The surface this binder covers is made of two short helices, the edge of a β-sheet and the loops that connect them. It mixes sulfur-containing and aromatic side chains with charged ones, and its glycines leave stretches of backbone exposed. It belongs to a heavy metal-binding family protein from Ruminococcus, and the sequence used here may be just one domain of that protein.

Target: MVKMTLGVEGMMCPHCEAHVNEDISKAFKVESVVSDHDANTTVVVAEAAISEGELKKVIDEAGYKLVSYACENA

The binder is a nanobody of 118 residues, numbered sequentially along the chain and not by an antibody scheme.

Starting design: QVQLQESGGGLVQPGGSLRLSCIASGRTSSLAFMGWFRQVPGKERTFVSGINLVRDRTYYVNSVKGRFTISRDRAKNTVYLQMNSLKPEDTAVYYCAAFDRRDAKTYWGQGTQVTVSS

Co-folded model of the target and the binder:
Amino acid sequence: MVKMTLGVEGMMCPHCEAHVNEDISKAFKVESVVSDHDANTTVVVAEAAISEGELKKVIDEAGYKLVSYACENA
Amino acid sequence: QVQLQESGGGLVQPGGSLRLSCIASGRTSSLAFMGWFRQVPGKERTFVSGINLVRDRTYYVNSVKGRFTISRDRAKNTVYLQMNSLKPEDTAVYYCAAFDRRDAKTYWGQGTQVTVSS
């Protein structure tokens, strides 16, 4: 399993978390997606790493901004 | 790089209505969110209502659903908050907020006071 920790700016509201989670889950095969609008984070767990570029595209199209990316074995 | 100017606050009786406006100026083409937060003295600023400008989705905190309506005029870069059935608990300073994807920053207005009192 791979854990990707994303810095995501622009989640101004509680429901923004669910929409980010949905958009990522629809675009990629993931084990889990958890967004926190207070911490400005989205944590993605998947069997294989998803590139920063692929995640940036999904986050941009949702109306947010990817500002950091970290990937580690989980 | 983005300036926000609120208007429309005031004093109103319980059950009354107010309409807040927020005009965005400056470099507005990459704004992805505009909305309203409110703050009671001694407490943190809390979300009230907003629009995701990319997806055209509106959001409300549960306590204002059915009473407040957010809308926008895209041509004027303006967001409105129609506040109906106002309650004393709605008394706060209301701040307009906007998120700009270009610089990943949130911009705030100066605030407008809303007071709901008998």

All structures here are computed, and every statement about binding comes from a prediction, not a measurement. Each variant makes one mutation in the working design, the best sequence so far, and is compared with it.

We begin with Ala32 to Glu in the binder's CDR1, which is predicted to diminish binding sharply. The alanine rests against the target's Gly63, and with glutamate the complex can no longer be modelled reliably. A methyl group lying so close to target backbone probably leaves little room for a long, charged replacement.

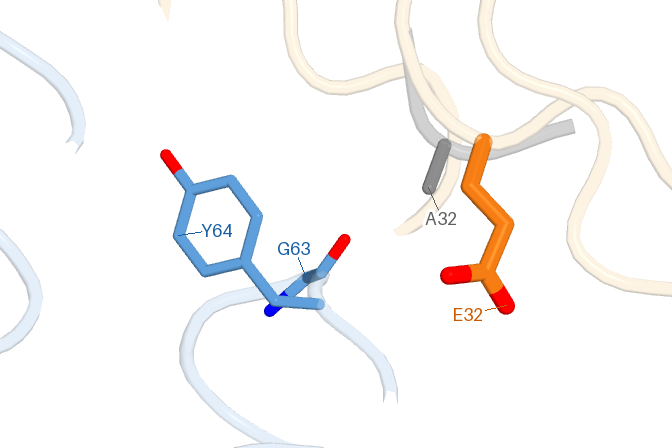
Ala32 to Glu near Gly63 and Tyr64, with the old side chain in gray, the new one in orange and target residues in blue. Dashes in these pictures mark polar contacts in a single prediction; the text goes by what most predictions agree on, which may be fewer bonds.

Next door, Phe33 to Asp scores far below the working design. The phenylalanine lies against the target's Met12, a natural pairing of aromatic ring and greasy, sulfur-bearing chain. The aspartate variant has no trustworthy bound structure, plausibly because a small charged group makes a poor cover for methionine.

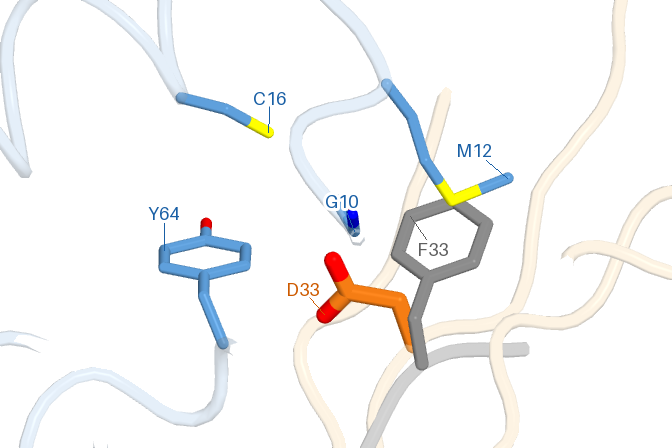
Phe33 to Asp beside the target's Gly10, Met12, Cys16 and Tyr64.

In CDR3, Phe99 to Ser is also predicted to diminish binding greatly. The ring spans the target's Glu9, Gly10 and Lys65, a stretch that serine is presumably too small to cover. Again, the placement of the binder becomes uncertain.

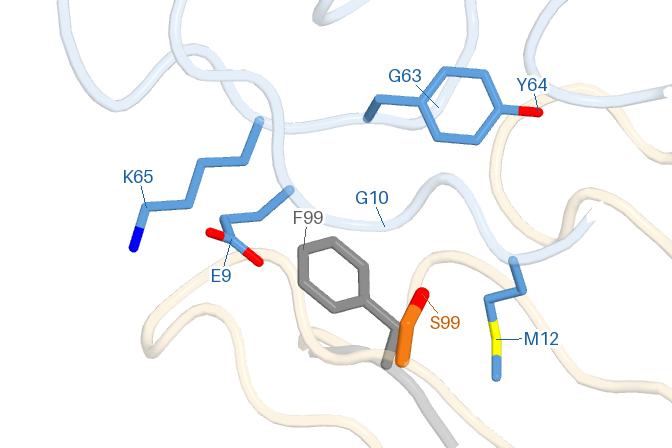
Phe99 to Ser with the target's Glu9, Gly10, Met12 and Lys65.

Phe33 to Pro scores below the working design. Proline still touches the target's Met12 and adds Tyr64, but the binder's Thr106 loses Met12, and its Arg57 trades a hydrogen bond to His19 for a salt bridge with Asp23. The compact ring may be an incomplete substitute for a broad aromatic face.

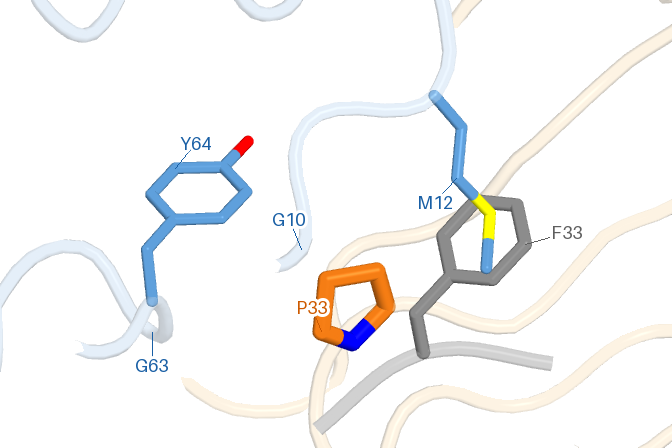
Phe33 to Pro near the target's Met12 and Tyr64.

Ala104 to Tyr, in CDR3, brings a steep drop in predicted binding. The alanine tucks against Glu9 and Lys65 on the target's sheet, while tyrosine yields no dependable model of the complex. Crowding is the likely explanation.

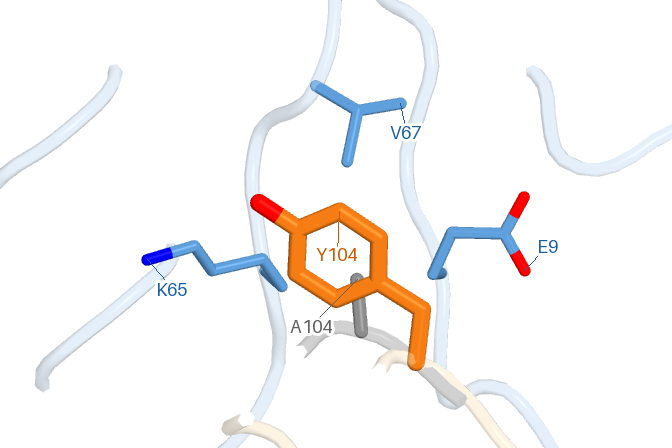
Ala104 to Tyr beside the target's Glu9, Lys65 and Val67.

In CDR2, Arg55 to Val is predicted to boost binding and becomes the working design. Arginine forms a salt bridge with the target's Asp23, hydrogen-bonds to the backbone of Glu61 and touches Ala62. Valine keeps only Ala62. The binder's Arg57 and Tyr59 also lose their hydrogen bonds to His19, while its Arg102 gains a backbone bond to Lys65. The contacts alone don't explain the gain, though a short side chain may cost less to immobilize and strip of water.

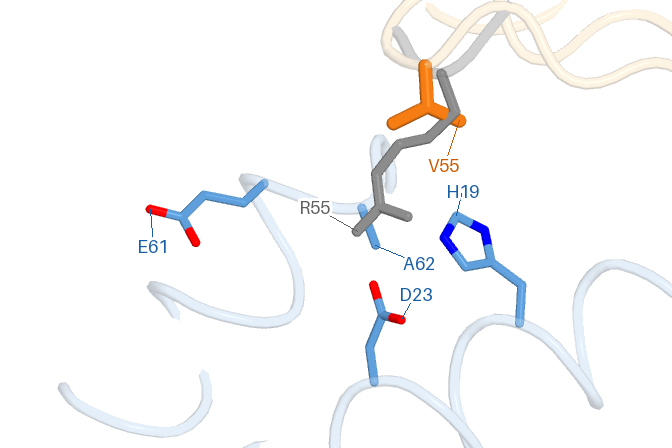
Arg55 to Val with the target's His19, Asp23, Glu61 and Ala62.

With Val55 in place, Phe33 to Pro scores below the working design. Proline again touches the target's Met12 and Tyr64, but CDR3 gives up hydrogen bonds to Asp60 and Lys65, along with Thr106's contact with Met12. A change in one loop seems to unsettle its neighbor.

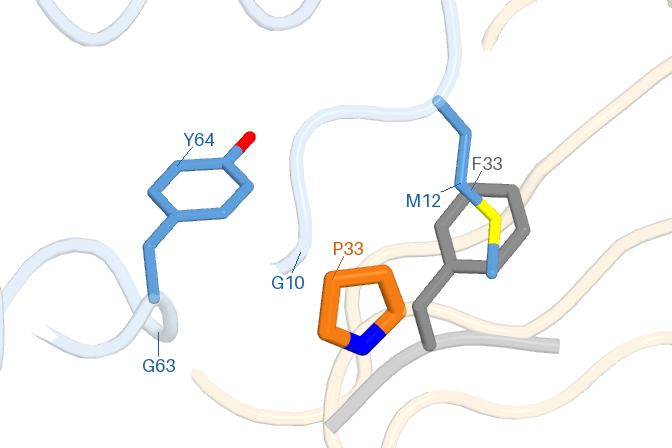
Phe33 to Pro with the target's Gly10, Met12, Gly63 and Tyr64.

Phe99 to Tyr adds just a hydroxyl group, and is predicted to diminish binding drastically. The ring stays on the target's Glu9 and Gly10 and now reaches Met12, while the binder's Arg101 loses Tyr64. These small shifts hardly account for the penalty. Perhaps this site is a poor home for a hydroxyl, which both serine and tyrosine bring.

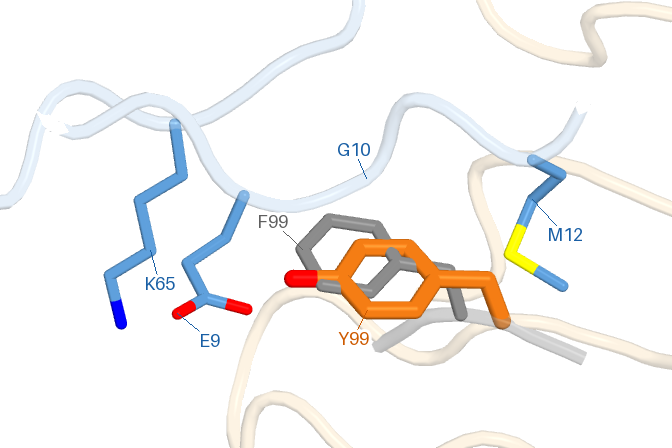
Phe99 to Tyr among the target's Glu9, Gly10, Met12 and Lys65.

Tyr59 to Ile, in CDR2, scores above the working design and is carried forward. Tyrosine touches the target's Cys13 and His15, and isoleucine only His15. Elsewhere, the binder's Ala32 settles against Gly63 and Phe99 reaches Met12, though Arg102 loses its bond to Lys65. The smaller side chain may let the other loops seat more snugly.

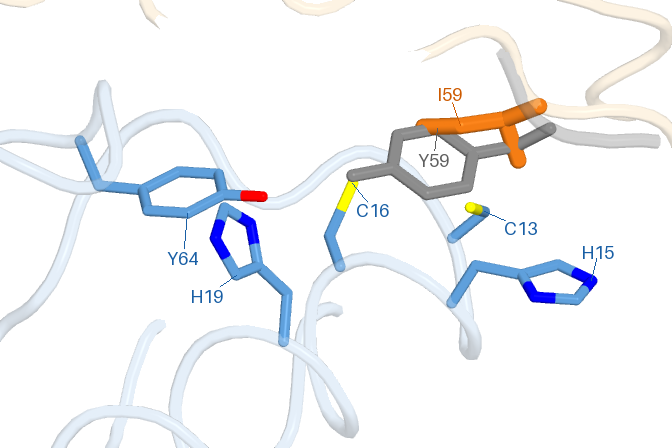
Tyr59 to Ile facing the target's Cys13, His15 and His19.

On this background, Phe33 to Pro scores far below the working design. Proline touches only the target's Tyr64, and the binder's positions 33, 99 and 106 all lose Met12. New polar links from CDR3 to Asp60, Tyr64 and Lys65 apparently cannot make up for that.

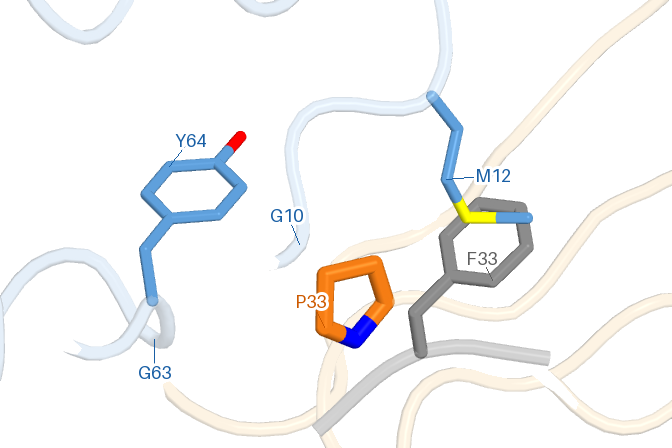
Phe33 to Pro shown against the target's Met12, Gly63 and Tyr64.

Phe33 to His is predicted to diminish binding heavily as well. Histidine hydrogen-bonds to the backbone of the target's Gly63 and touches Tyr64, but it leaves Met12, and the binder's Phe99 loses both Met12 and Lys65. A flat ring alone seems insufficient here if it is polar.

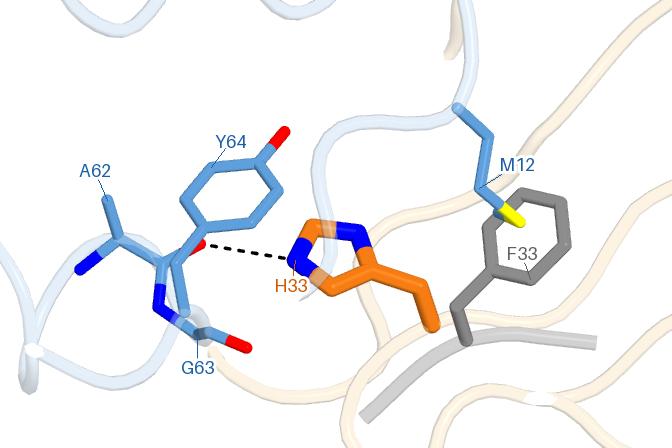
Phe33 to His near the target's Met12, Gly63 and Tyr64.

Ala32 to Gly lands far below the working design in score. Without its methyl group, the residue only grazes the target's Gly63, and the binder's Phe99 slips off Met12. Together with the glutamate result, this suggests a space that alanine just fills, although glycine could also loosen CDR1.

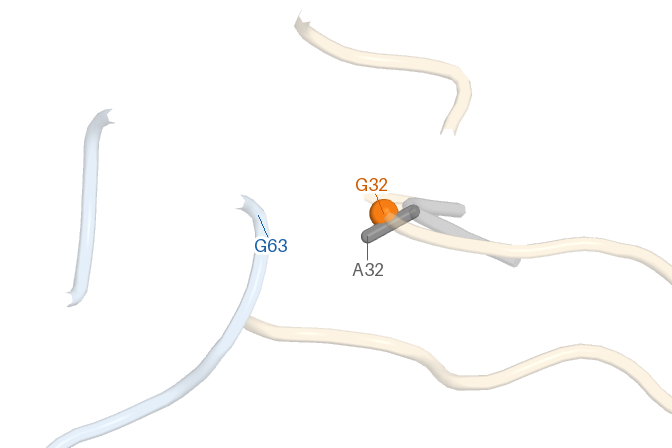
Ala32 to Gly opposite the target's Gly63.

In CDR3, Arg101 to Lys leaves predicted binding essentially unchanged, so arginine stays. Lysine keeps the hydrogen bond to the target's Asp60 backbone, the contact with Gly63 and the main-chain bond to Lys65, losing only Tyr64. Arginine's particular head group appears dispensable.

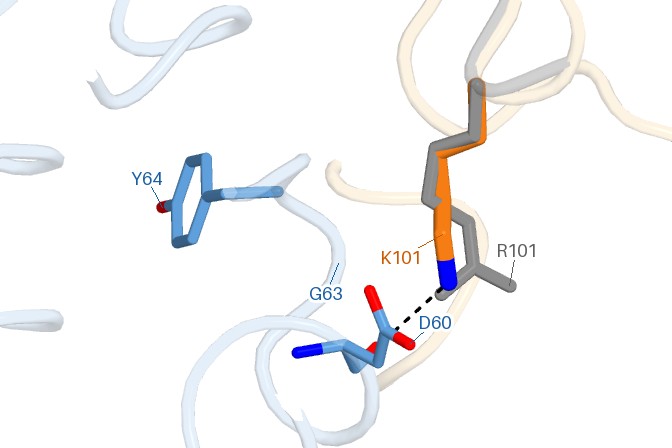
Arg101 to Lys alongside the target's Asp60, Gly63 and Tyr64.

Asn52 to Tyr, in CDR2, is predicted to diminish binding severely. Asparagine hydrogen-bonds to the backbone of the target's Ala62. Tyrosine instead bonds to the backbone of Gly10 and Met12 and presses against Cys16 and Tyr64. Meanwhile the binder's Ala32 and Val54 both lose Gly63, so the bulky ring may win its contacts by displacing its neighbors.

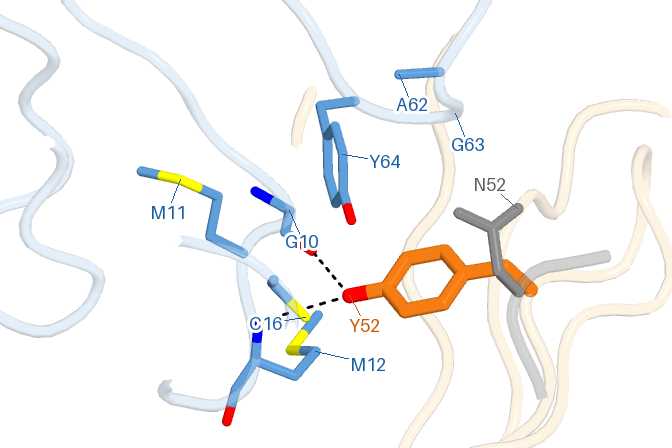
Asn52 to Tyr among the target's Gly10, Met12, Cys16, Ala62 and Tyr64.

Asp56 to Gly, also in CDR2, scores far below the working design. Neither residue touches the target consistently, so the effect is probably indirect, perhaps through the shape of the loop. The binder's Phe99 loses Met12 and Lys65, and salt bridges gained by Arg57 and Arg101 do not rescue the variant.

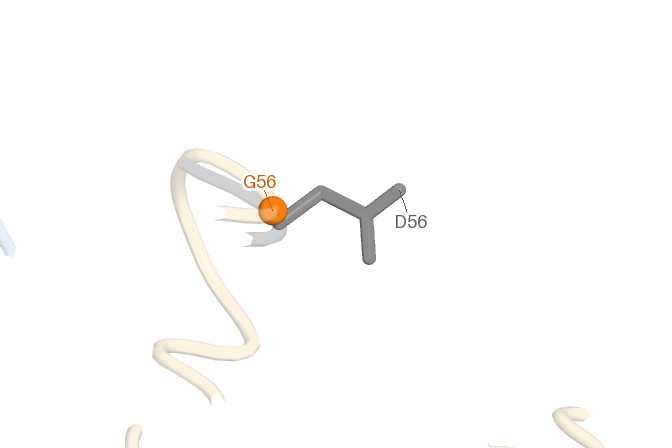
Asp56 to Gly, with no target residue close enough to be drawn.

Val55 to Lys is predicted to diminish binding. Valine touches the target's His19 in the current model, whereas lysine touches Ala62 and forms no salt bridge with Asp23. CDR3 also loses a contact with Lys65 and its hydrogen bond to Asp60. Both long, positive residues now rank behind valine, suggesting that this spot prefers something compact and nonpolar.

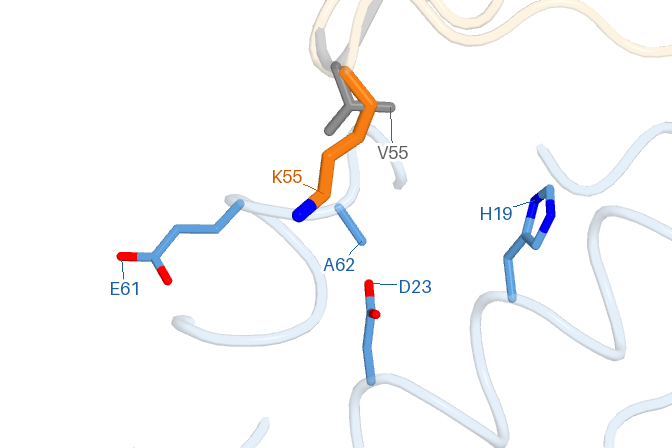
Val55 to Lys with the target's His19, Asp23, Glu61 and Ala62.

Arg101 to Met is predicted to boost binding and joins the working design. Methionine gives up arginine's hydrogen bond to the target's Asp60 backbone, but lies along Asp60, Gly63, Tyr64 and Lys65 and keeps the main-chain bond to Lys65. Since lysine matches arginine and methionine beats it, the useful feature is probably a long, flexible chain, ideally without a charge to bury.

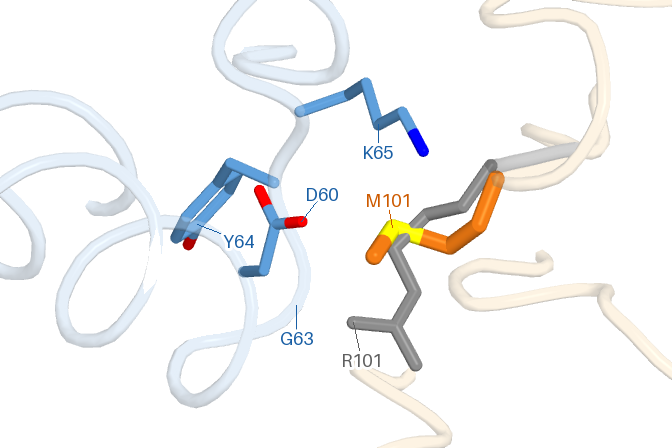
Arg101 to Met along the target's Asp60, Gly63, Tyr64 and Lys65.

With Met101 present, Phe33 to Pro scores far below the working design. Proline touches the target's Gly10 and Tyr64 as well as Met12, but the binder's Phe99 loses Met12 and Ala104 loses Lys65. Touching more residues is apparently no substitute for the way phenylalanine fits.

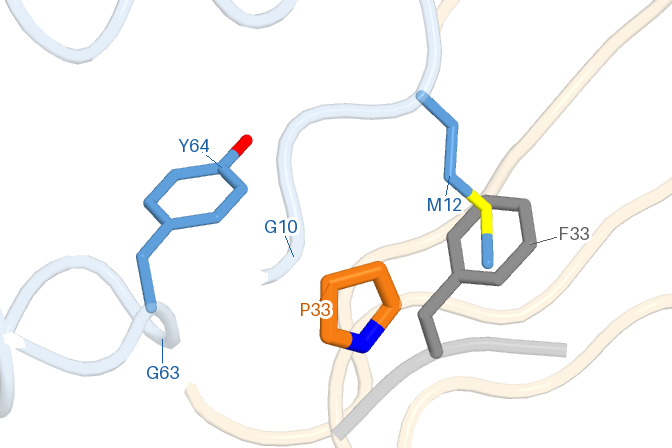
Phe33 to Pro next to the target's Gly10, Met12 and Tyr64.

The best design overall carries Arg55 to Val, Tyr59 to Ile and Arg101 to Met. It scores far above the starting design, and its interface is modelled with confidence.

Final design: QVQLQESGGGLVQPGGSLRLSCIASGRTSSLAFMGWFRQVPGKERTFVSGINLVVDRTIYVNSVKGRFTISRDRAKNTVYLQMNSLKPEDTAVYYCAAFDMRDAKTYWGQGTQVTVSS

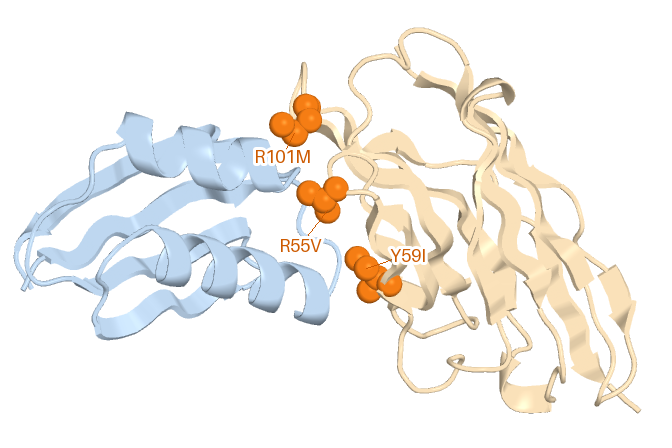
The whole final complex, with the target in pale blue, the binder in pale orange and the mutated side chains as orange spheres.

What the predictions favor against this target is a close, largely nonpolar fit. The target's Met12 is surrounded by the binder's Phe33, Phe99 and Thr106 and by the untested framework residues Phe37 and Phe47. Phenylalanine outranks every alternative tried at 33 and 99, even histidine and tyrosine.

Around the target's Gly63, the models favor alanine at binder position 32 and a long, uncharged chain such as methionine at 101. Hydrogen bonds tie Asn52 to the backbone of the target's Ala62, and the main chain of Met101 to Lys65. Small Ala104 suits the sheet at Glu9 and Lys65. Facing the helices, compact branched side chains do best, with Val55 by the target's Ala62 and Ile59 by His15.

The predictions argue against charge at binder positions 32, 33 and 55, bulky rings at 52 and 104, and glycine at 32 or 56, even though Asp56 has no lasting contact with the target. They also caution against designing for salt bridges and hydrogen bonds alone, since several low-scoring variants gain them while losing contact with Met12 or Gly63.